# Nanobody variants against an Actinomycetota protein

The target was a carboxypeptidase regulatory-like domain-containing protein from Actinomycetota, possibly a single domain of it, and the binder was a 118-residue nanobody.

Target sequence: MRALAALAAVIAASSAGAATSSSGLRGLVMRGPNTPVCTAEQPCSEPAKNVTLVFSRNGQVVRRAKTNDQGRYRVALAPGLYVVRLTPKPNIGRGLEPVRARVVRARFRRVDFSIDTGIR

Starting design: EVQLVESGGGLVQPGGSLRLSCAASGYTGRIYVTGWYRQAPGKGREFVAAINRDGDTAYADSVKGRFTISRDNSKNTVYLQMNSLRAEDTAVYYCAANLSWWSPGFYWGQGTQVTVSS

Modelled complex:
């Protein structure tokens, strides 16, 4: 009767610690311009709600993140340089910018994206 | 850091004219949209006119036909020509600009007083 209790405690502690030390990205996605001539009362852009960002590295999709009702996203990613795209691809406009984002160790770096509607 | 400086305000009689200028500094790119706003005593700030990077314009209904917005890109300066001025045009006039459509918010100048005496 010698060692089984120690294994259970270790497993529980490990899962909580791993979740808080992840690296990744977070930020706001904006869609616009909404109108050729925007004003302080009719803003140039709006949050891009419920859009999916696709993060790829070395030519392979690593993870997807969907923006919320406020256009915000958060995605856990290992450190490195990622190519980022929308899915589905926009029919018109210049699409997503930036198309690359670097993830640093031990933090969720803020990277904001824009989706150009092509309205001019 | 972007700074906007208004000038050209003053006292004028009804039916007269003034030209306001908004000079931008501290930004090396092209400003996406620049506009004029005004606030009369006891009232909220209201939109007057705006011009975008491509030269497209918009006006509040109350000023259409009397006010003209224009831009001189070589001077980073936006103008508001105000003709046929009325007592109701009395306000502090503010210049405001958005540097890029994807960035929220506007930069604001400190304002210039326009007074149309009746």
């Amino acid at each position: 009767m010698r060692a089984l209790a120690a294994l259970a405690a270790v497993i529980a502690a490990s899962s909580a610690g791993a979740a808080t030390s992840s690296s990744g990205l977070r930020g706001l996605v904006m869609r616009g311009p909404n109108t050729p001539v925007c004003t302080a009362e009719q803003p140039c852009s709006e949050p891009a709600k419920n859009v999916t960002l696709v993060f790829s590295r070395n030519g392979q999709v690593v993870r997807r993140a969907k923006t919320n009702d406020q256009g915000r996203y958060r995605v856990a990613l290992a450190p490195g340089l990622y190519v980022v795209r929308l899915t589905p691809k926009p029919n018109i406009g210049r699409g997503l910018e930036p198309v690359r984002a670097r993830v640093v160790r031990a933090r969720f770096r803020r990277v904001d994206f824009s989706i150009d509607t092509g309205i001019r | 850091e972007v700074q906007l400086v208004e000038s050209g305000g003053g006292l004028v009689q009804p039916g007269g004219s003034l030209r306001l200028s908004c000079a931008a500094s501290g930004y090396t790119g092209r400003i996406y949209v620049t506009g004029w706003y005004r606030q009369a005593p006891g009232k909220g700030r209201e939109f007057v006119a705006a011009i975008n990077r491509d030269g497209d314009t918009a006006y509040a209904d109350s000023v259409k036909g009397r006010f003209t917005i224009s831009r001189d890109n070589s001077k980073n300066t936006v103008y508001l020509q105000m003709n046929s001025l009325r007592a109701e045009d009395t306000a502090v006039y503010y210049c405001a600009a958005n540097l890029s459509w994807w960035s929220p918010g506007f930069y604001w100048g400190q304002g210039t007083q326009v007074t149309v005496s009746s």

Every structure and outcome here came from prediction, not from measurement at the bench. Numbering runs sequentially along each chain, and residues belong to the binder unless marked as the target's.

The starting design sat along the target loop from P36 to S45. Framework residues Y37, F47 and W108, with F106 of CDR3, gathered around target T39 and A40. CDR1 met target C38 and C44, while CDR2 met target P36 and V37. In CDR3, W101 lay against target G32, P33, S45 and strand residues S114 to D116. This was the first working design.

## 1. N52R

N52 in CDR2 hydrogen-bonded to the backbone of target P36 and rested on target V37. Here N52R sharply lowered predicted binding. No reliable pose emerged, perhaps because arginine is too long for a close approach to the backbone.

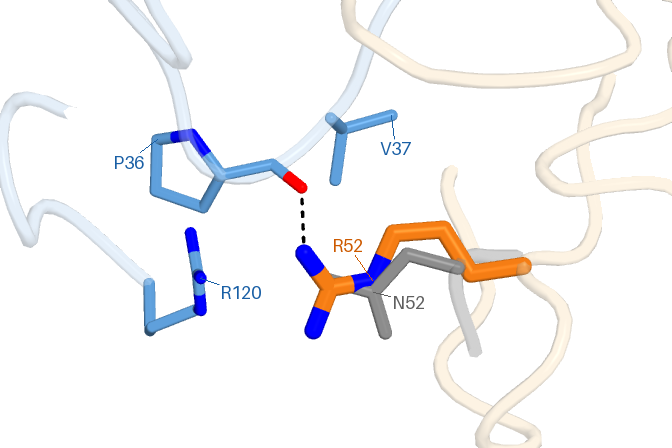
N52R near target P36, V37 and R120, with the old side chain gray, the new one orange and target residues blue. Here and below, any dashes link polar atoms that lie close in one sampled model; a bond that most other predictions lack is treated as absent in the text.

## 2. Y32L, A50F, A58L, F106S

Y32 touched target C38 and C44, A50 grazed target V37 and C38, A58 met target V37, and F106 covered target T39 and A40. The set was notable for greatly impairing modelled binding. It could not be placed with confidence, leaving the cause unresolved.

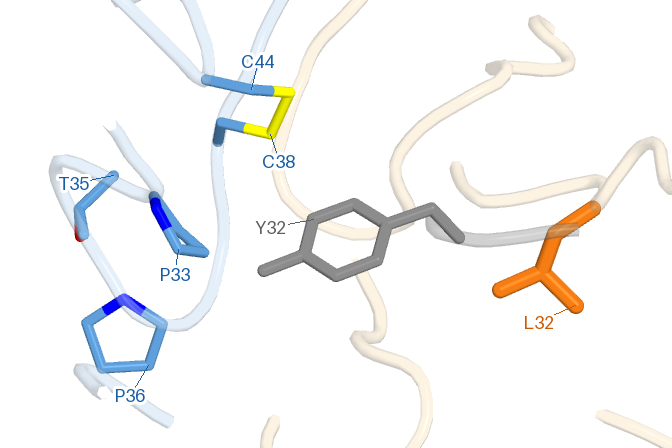
Y32L, overlaid on the earlier pose, near target P36, C38 and C44.

## 3. V33L, D56W, W102N

V33 lay against target C38, D56 brushed target V37 and R120, and W102 touched target S114. There was reason to expect much weaker binding from these mutations. Without a dependable pose, none could be singled out.

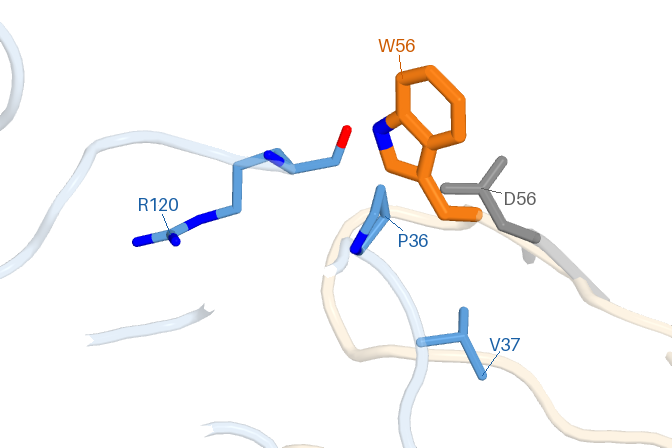
D56W beside target P36, V37 and R120.

## 4. D54Y, W102L, P104T, F106W

D54 scarcely reached target R120, W102 met target S114, P104 had no lasting contact, and F106 covered target T39 and A40. Here the mutations raised predicted binding, and all four entered the working design.

Y54 now lay against target R120, while L102 and W106 kept their predecessors' partners and T104 stayed free. An aromatic ring makes a good surface for arginine, which may have contributed, though no variant isolated it.

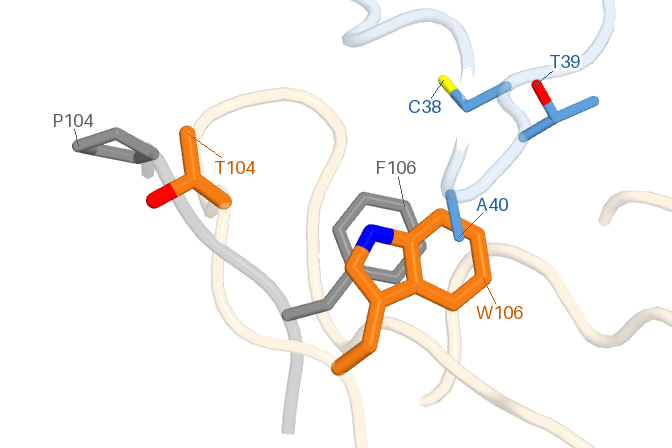
F106W and P104T with target C38, T39 and A40.

## 5. W106I

W106 covered target T39 and A40. W106I drew attention because it impaired modelled binding. Isoleucine retained only target A40, suggesting that spanning both residues takes a broad ring.

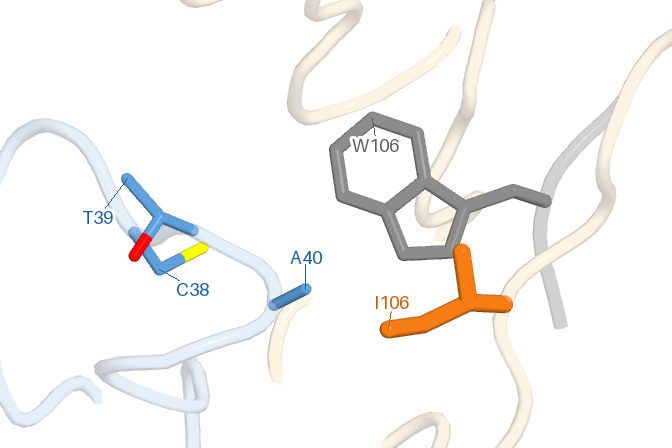
W106I beside target C38, T39 and A40.

## 6. V33W

V33 in CDR1 now only skimmed target V37 and C38. V33W was expected to make binding much weaker. No convincing pose was found; the indole probably exceeded the room beside the loop.

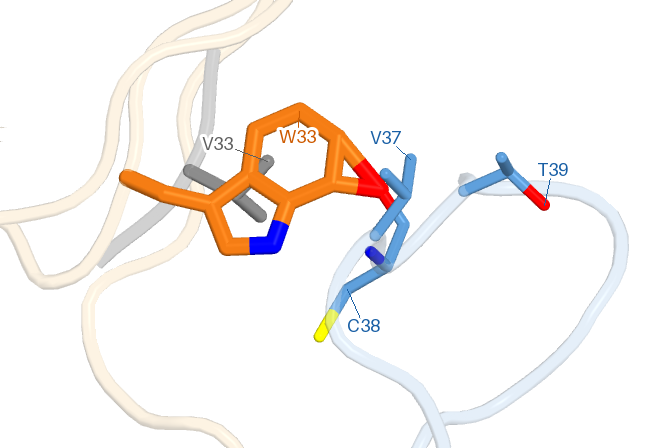
V33W beside target V37, C38 and T39.

## 7. N52K, Y54W, L102Q

N52 bonded to the backbone of target P36, Y54 lay on target R120, and L102 met target S114. Here predicted binding fell steeply. The pose was uncertain, and although lysine at 52 recalled the earlier arginine, the other mutations may have contributed.

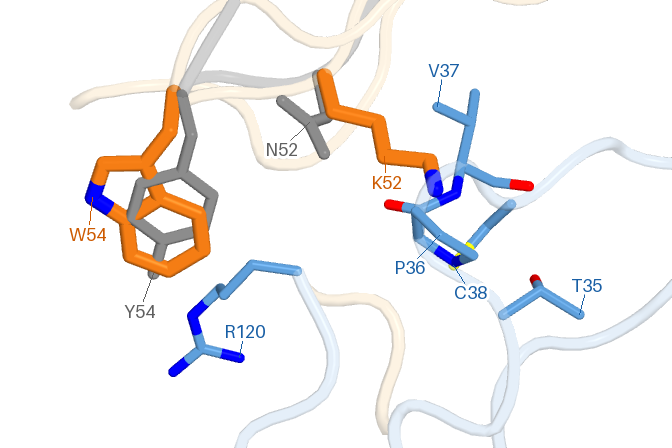
N52K and Y54W, overlaid on the earlier pose, near target P36, V37 and R120.

## 8. Y32S, I51R, A58G

Y32 rested on target C38, while I51 grazed target V37 and A58 sat against it. The combination merited a look, as it impaired computed binding. S32 lost steady contact, and R51 and G58 only brushed target V37. The smaller side chains at 32 and 58 probably left the loop less well covered.

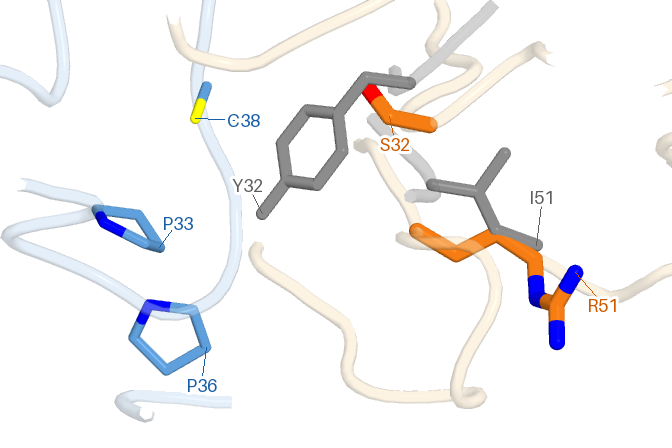
Y32S and I51R with target P33, P36 and C38.

## 9. D56S

D56 in CDR2 made glancing contact with target V37 and R120. There was reason to expect stronger binding from D56S, and it joined the working design.

S56 hydrogen-bonded to the backbone of target R120. Y32 gained a bond to the backbone of target P36, while W101 lost its backbone bond to target S45. Although aspartate might seem the natural partner for arginine, a small neutral polar group apparently suited the backbone better.

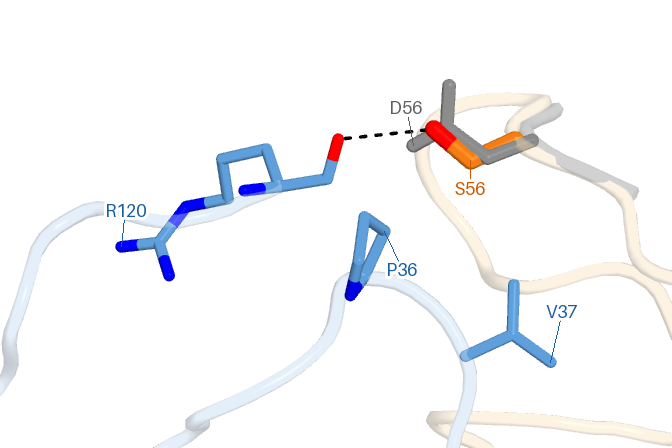
D56S beside target P36, V37 and R120.

## 10. Y54D, S56W, W106Y

Y54 and S56 held target R120, and W106 spanned target C38 to A40. Here the mutations greatly lowered predicted binding. D54 hardly reached target R120, although W56 kept the backbone bond and Y106 added one to target T39. Losing the ring at 54 may have outweighed the added bond.

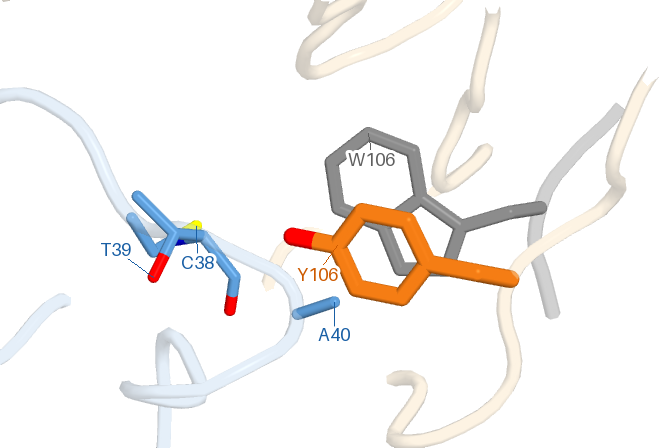
W106Y beside target C38, T39 and A40.

## 11. Y54Q, W101E, W106L

Y54 met target R120, W106 covered target C38 to A40, and W101 nestled among target R31, G32, P33, S45, S114 and D116. The variant was notable for severely impairing modelled binding. No trustworthy pose remained, plausibly because three aromatic surfaces were removed and a negative charge was introduced near target D116.

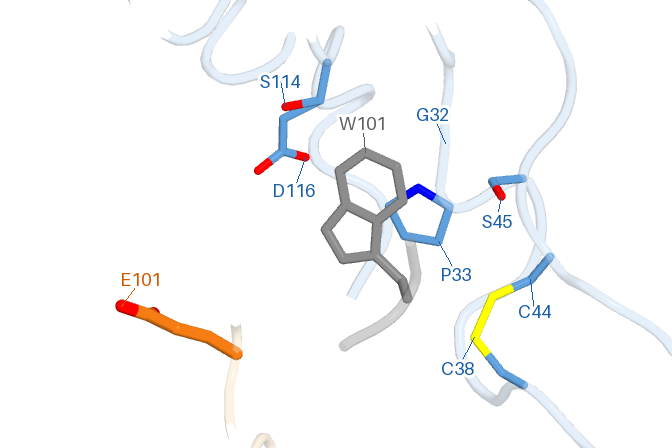
W101E, overlaid on the earlier pose, among target G32, P33, S45, S114 and D116.

## 12. S56N, L102K, T104R, G105Y

S56 bonded to the backbone of target R120, L102 touched target M30 and S114, and T104 and G105 had no regular partners. Binding was expected to be neither stronger nor weaker, so the working design stood.

N56 kept the bond, K102 retained target S114, and R104 reached target P43 and the backbone of target S45. Y105 stayed free. These positions seemed tolerant, though losses elsewhere, including the Y32 bond to target P36, may have offset gains.

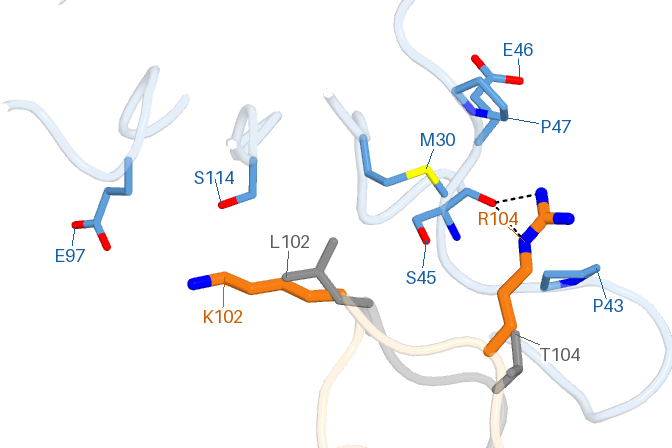
L102K and T104R with target M30, P43, S45 and S114.

## 13. Y32A, V33A, A58T, L102W

Y32 engaged target P36 and C38, V33 skimmed target V37 and C38, A58 met target V37, and L102 touched target M30 and S114. Here predicted binding dropped sharply. A32 lost steady contact and A33 only grazed target C38, while T58 and W102 still met target V37 and S114, respectively. Trimming CDR1 seemed the likeliest cause.

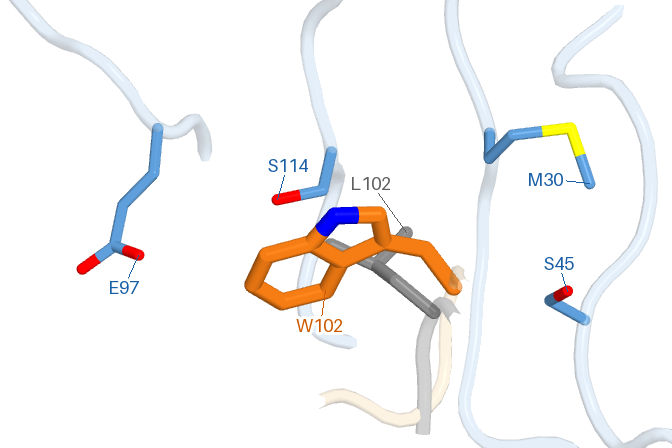
L102W near target M30, S45 and S114.

## 14. Y32L, Y54W, S56L, L102I

Y32 and S56 bonded to the target backbone at P36 and R120, respectively; Y54 lay on target R120, and L102 on target M30 and S114. The set deserved a look because it greatly impaired computed binding. Both bonds disappeared, as leucine has no polar group. New contacts between L56 and target P36 and V37 apparently did not compensate.

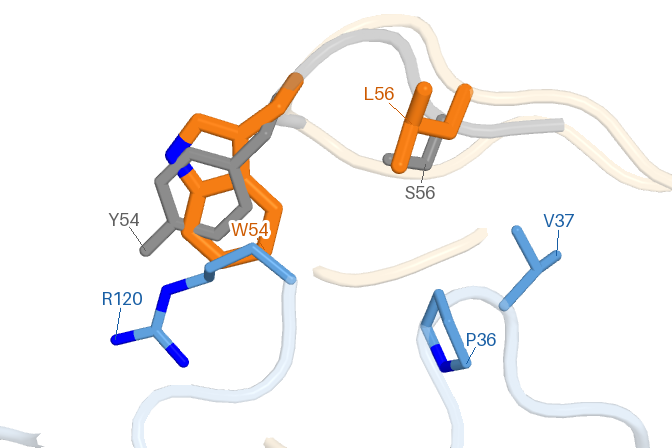
S56L and Y54W beside target P36, V37 and R120.

## 15. Y32D, N52G, Y54F, S56N

Y32 and N52 both bonded to the backbone of target P36, while Y54 and S56 held target R120. There was reason to expect far weaker binding. F54 and N56 preserved their contacts, but D32 disengaged and G52 merely brushed target V37, pointing to the lost hold on target P36.

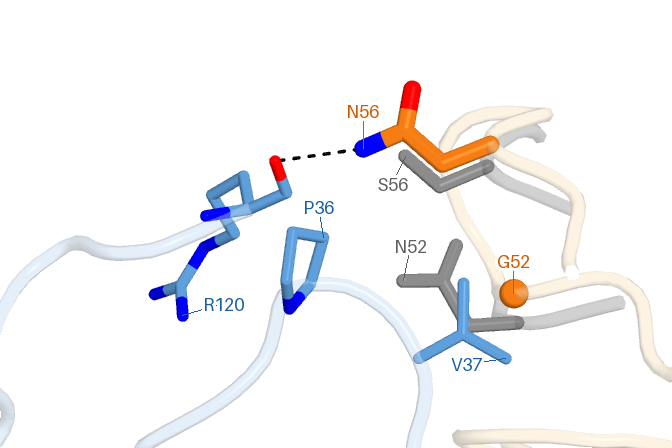
S56N and N52G beside target P36, V37 and R120.

## 16. V33I, N98L, G105Y

V33 skimmed target V37 and C38, while N98 and G105 lacked steady contacts. Here the mutations raised predicted binding, and all three were carried forward.

I33 settled against target V37 and C38, L98 grazed target C38 and C44, and Y105 stayed free. W101 gained target C44 and T104 gained target P43, although Y32 let go of target P36 and C38. Modest added hydrophobic bulk probably fitted this nonpolar stretch, but the individual contributions were not separated.

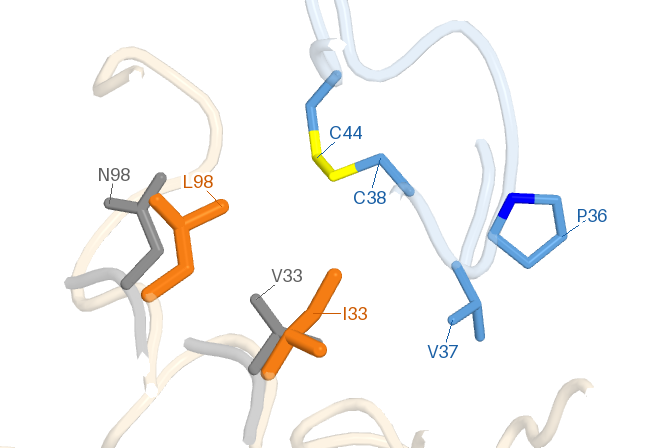
V33I and N98L with target V37, C38 and C44.

## 17. Y32V, N52Y, L98Q

Y32 touched target C44, N52 held target P36 and V37, and L98 brushed target C38 and C44. The variant was of note for strongly impairing modelled binding. Y52 still bonded to target P36, but the pose shifted, separating Y37 from target A40 and Y54 from target R120. Accommodating a ring at 52 may have displaced the binder.

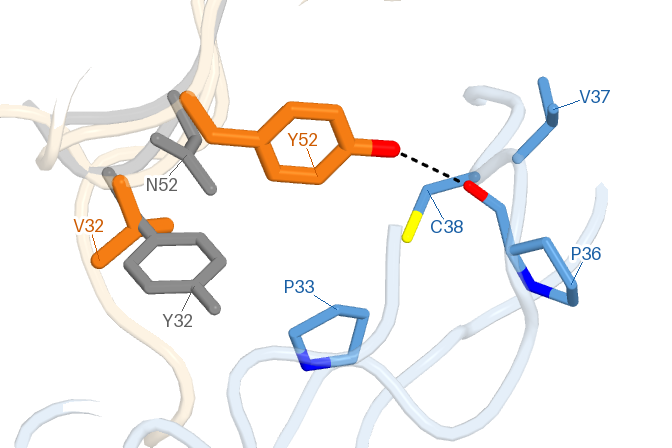
N52Y and Y32V near target P33, P36 and C38, with the old binder overlaid on the new pose.

## 18. I33F, N52H, A58Y

I33, N52 and A58 all met target V37, with N52 also bonded to target P36. Binding was expected to be much weaker. H52 lost that bond, and Y54 and S56 lost contacts with target R120. Three rings around one valine probably crowded CDR2.

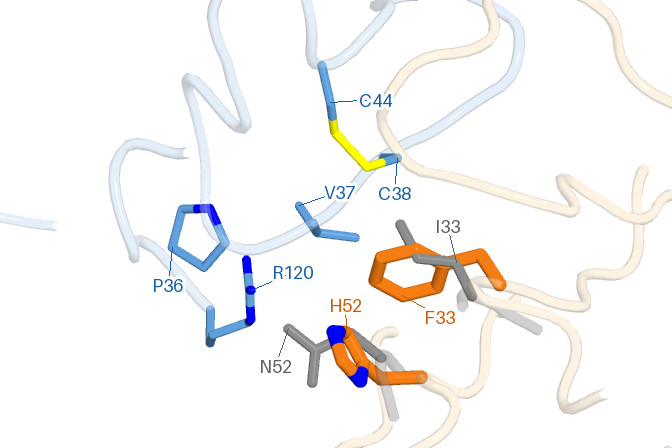
I33F and N52H near target P36, V37 and C38.

## 19. N52Y, Y54F, L98M, T104V

N52 bonded to target P36 and Y54 to target R120, while L98 grazed target C38 and C44 and T104 met target P43. Here predicted binding fell steeply. No reliable pose was available to explain it, though the result matched every other variant that replaced N52.

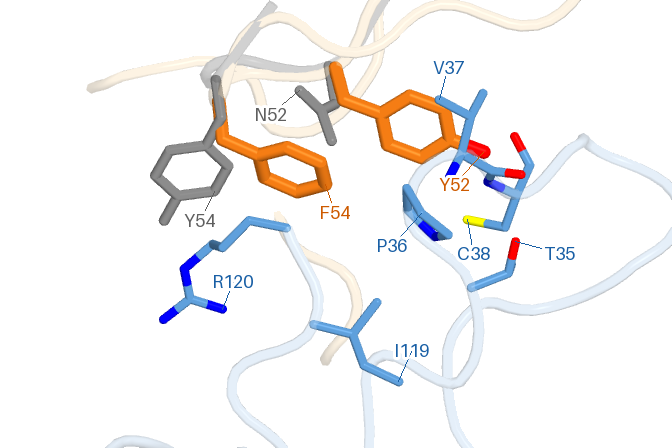
N52Y and Y54F, overlaid on the earlier pose, near target P36, V37 and R120.

## The final design

Variant 16 was the best overall, with predicted binding far better than at the start. It carried V33I, D54Y, D56S, N98L, W102L, P104T, G105Y and F106W.

Final sequence: EVQLVESGGGLVQPGGSLRLSCAASGYTGRIYITGWYRQAPGKGREFVAAINRYGSTAYADSVKGRFTISRDNSKNTVYLQMNSLRAEDTAVYYCAALLSWLSTYWYWGQGTQVTVSS

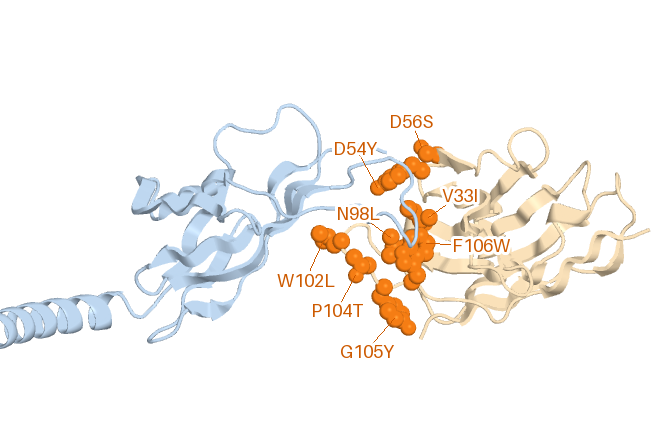
The final complex, with the target pale blue, the binder pale orange and side chains changed from the start as orange spheres.

## What this target wants

The predictions favored a close fit along the target loop from P36 to A40: asparagine at 52 for the backbone, a medium aliphatic residue such as isoleucine at 33, and a broad aromatic at 106. Around target R120, they favored tyrosine at 54 and a small neutral hydrogen-bonding residue at 56.

W101 made the broadest contact, Y32 and A58 lined the loop, and framework Y37, F47 and W108 held target T39 and A40, with binder R45 forming a salt bridge to target E41. None of these was tested alone. Positions 102, 104 and 105 appeared more permissive.

The predictions disfavored replacing N52, putting a large ring at 33 or swapping the ring at 106 for an aliphatic group. On the less direct evidence of combined mutations, they also argued against shrinking Y32, placing bulky hydrophobic residues at 56 and putting an acid at 101.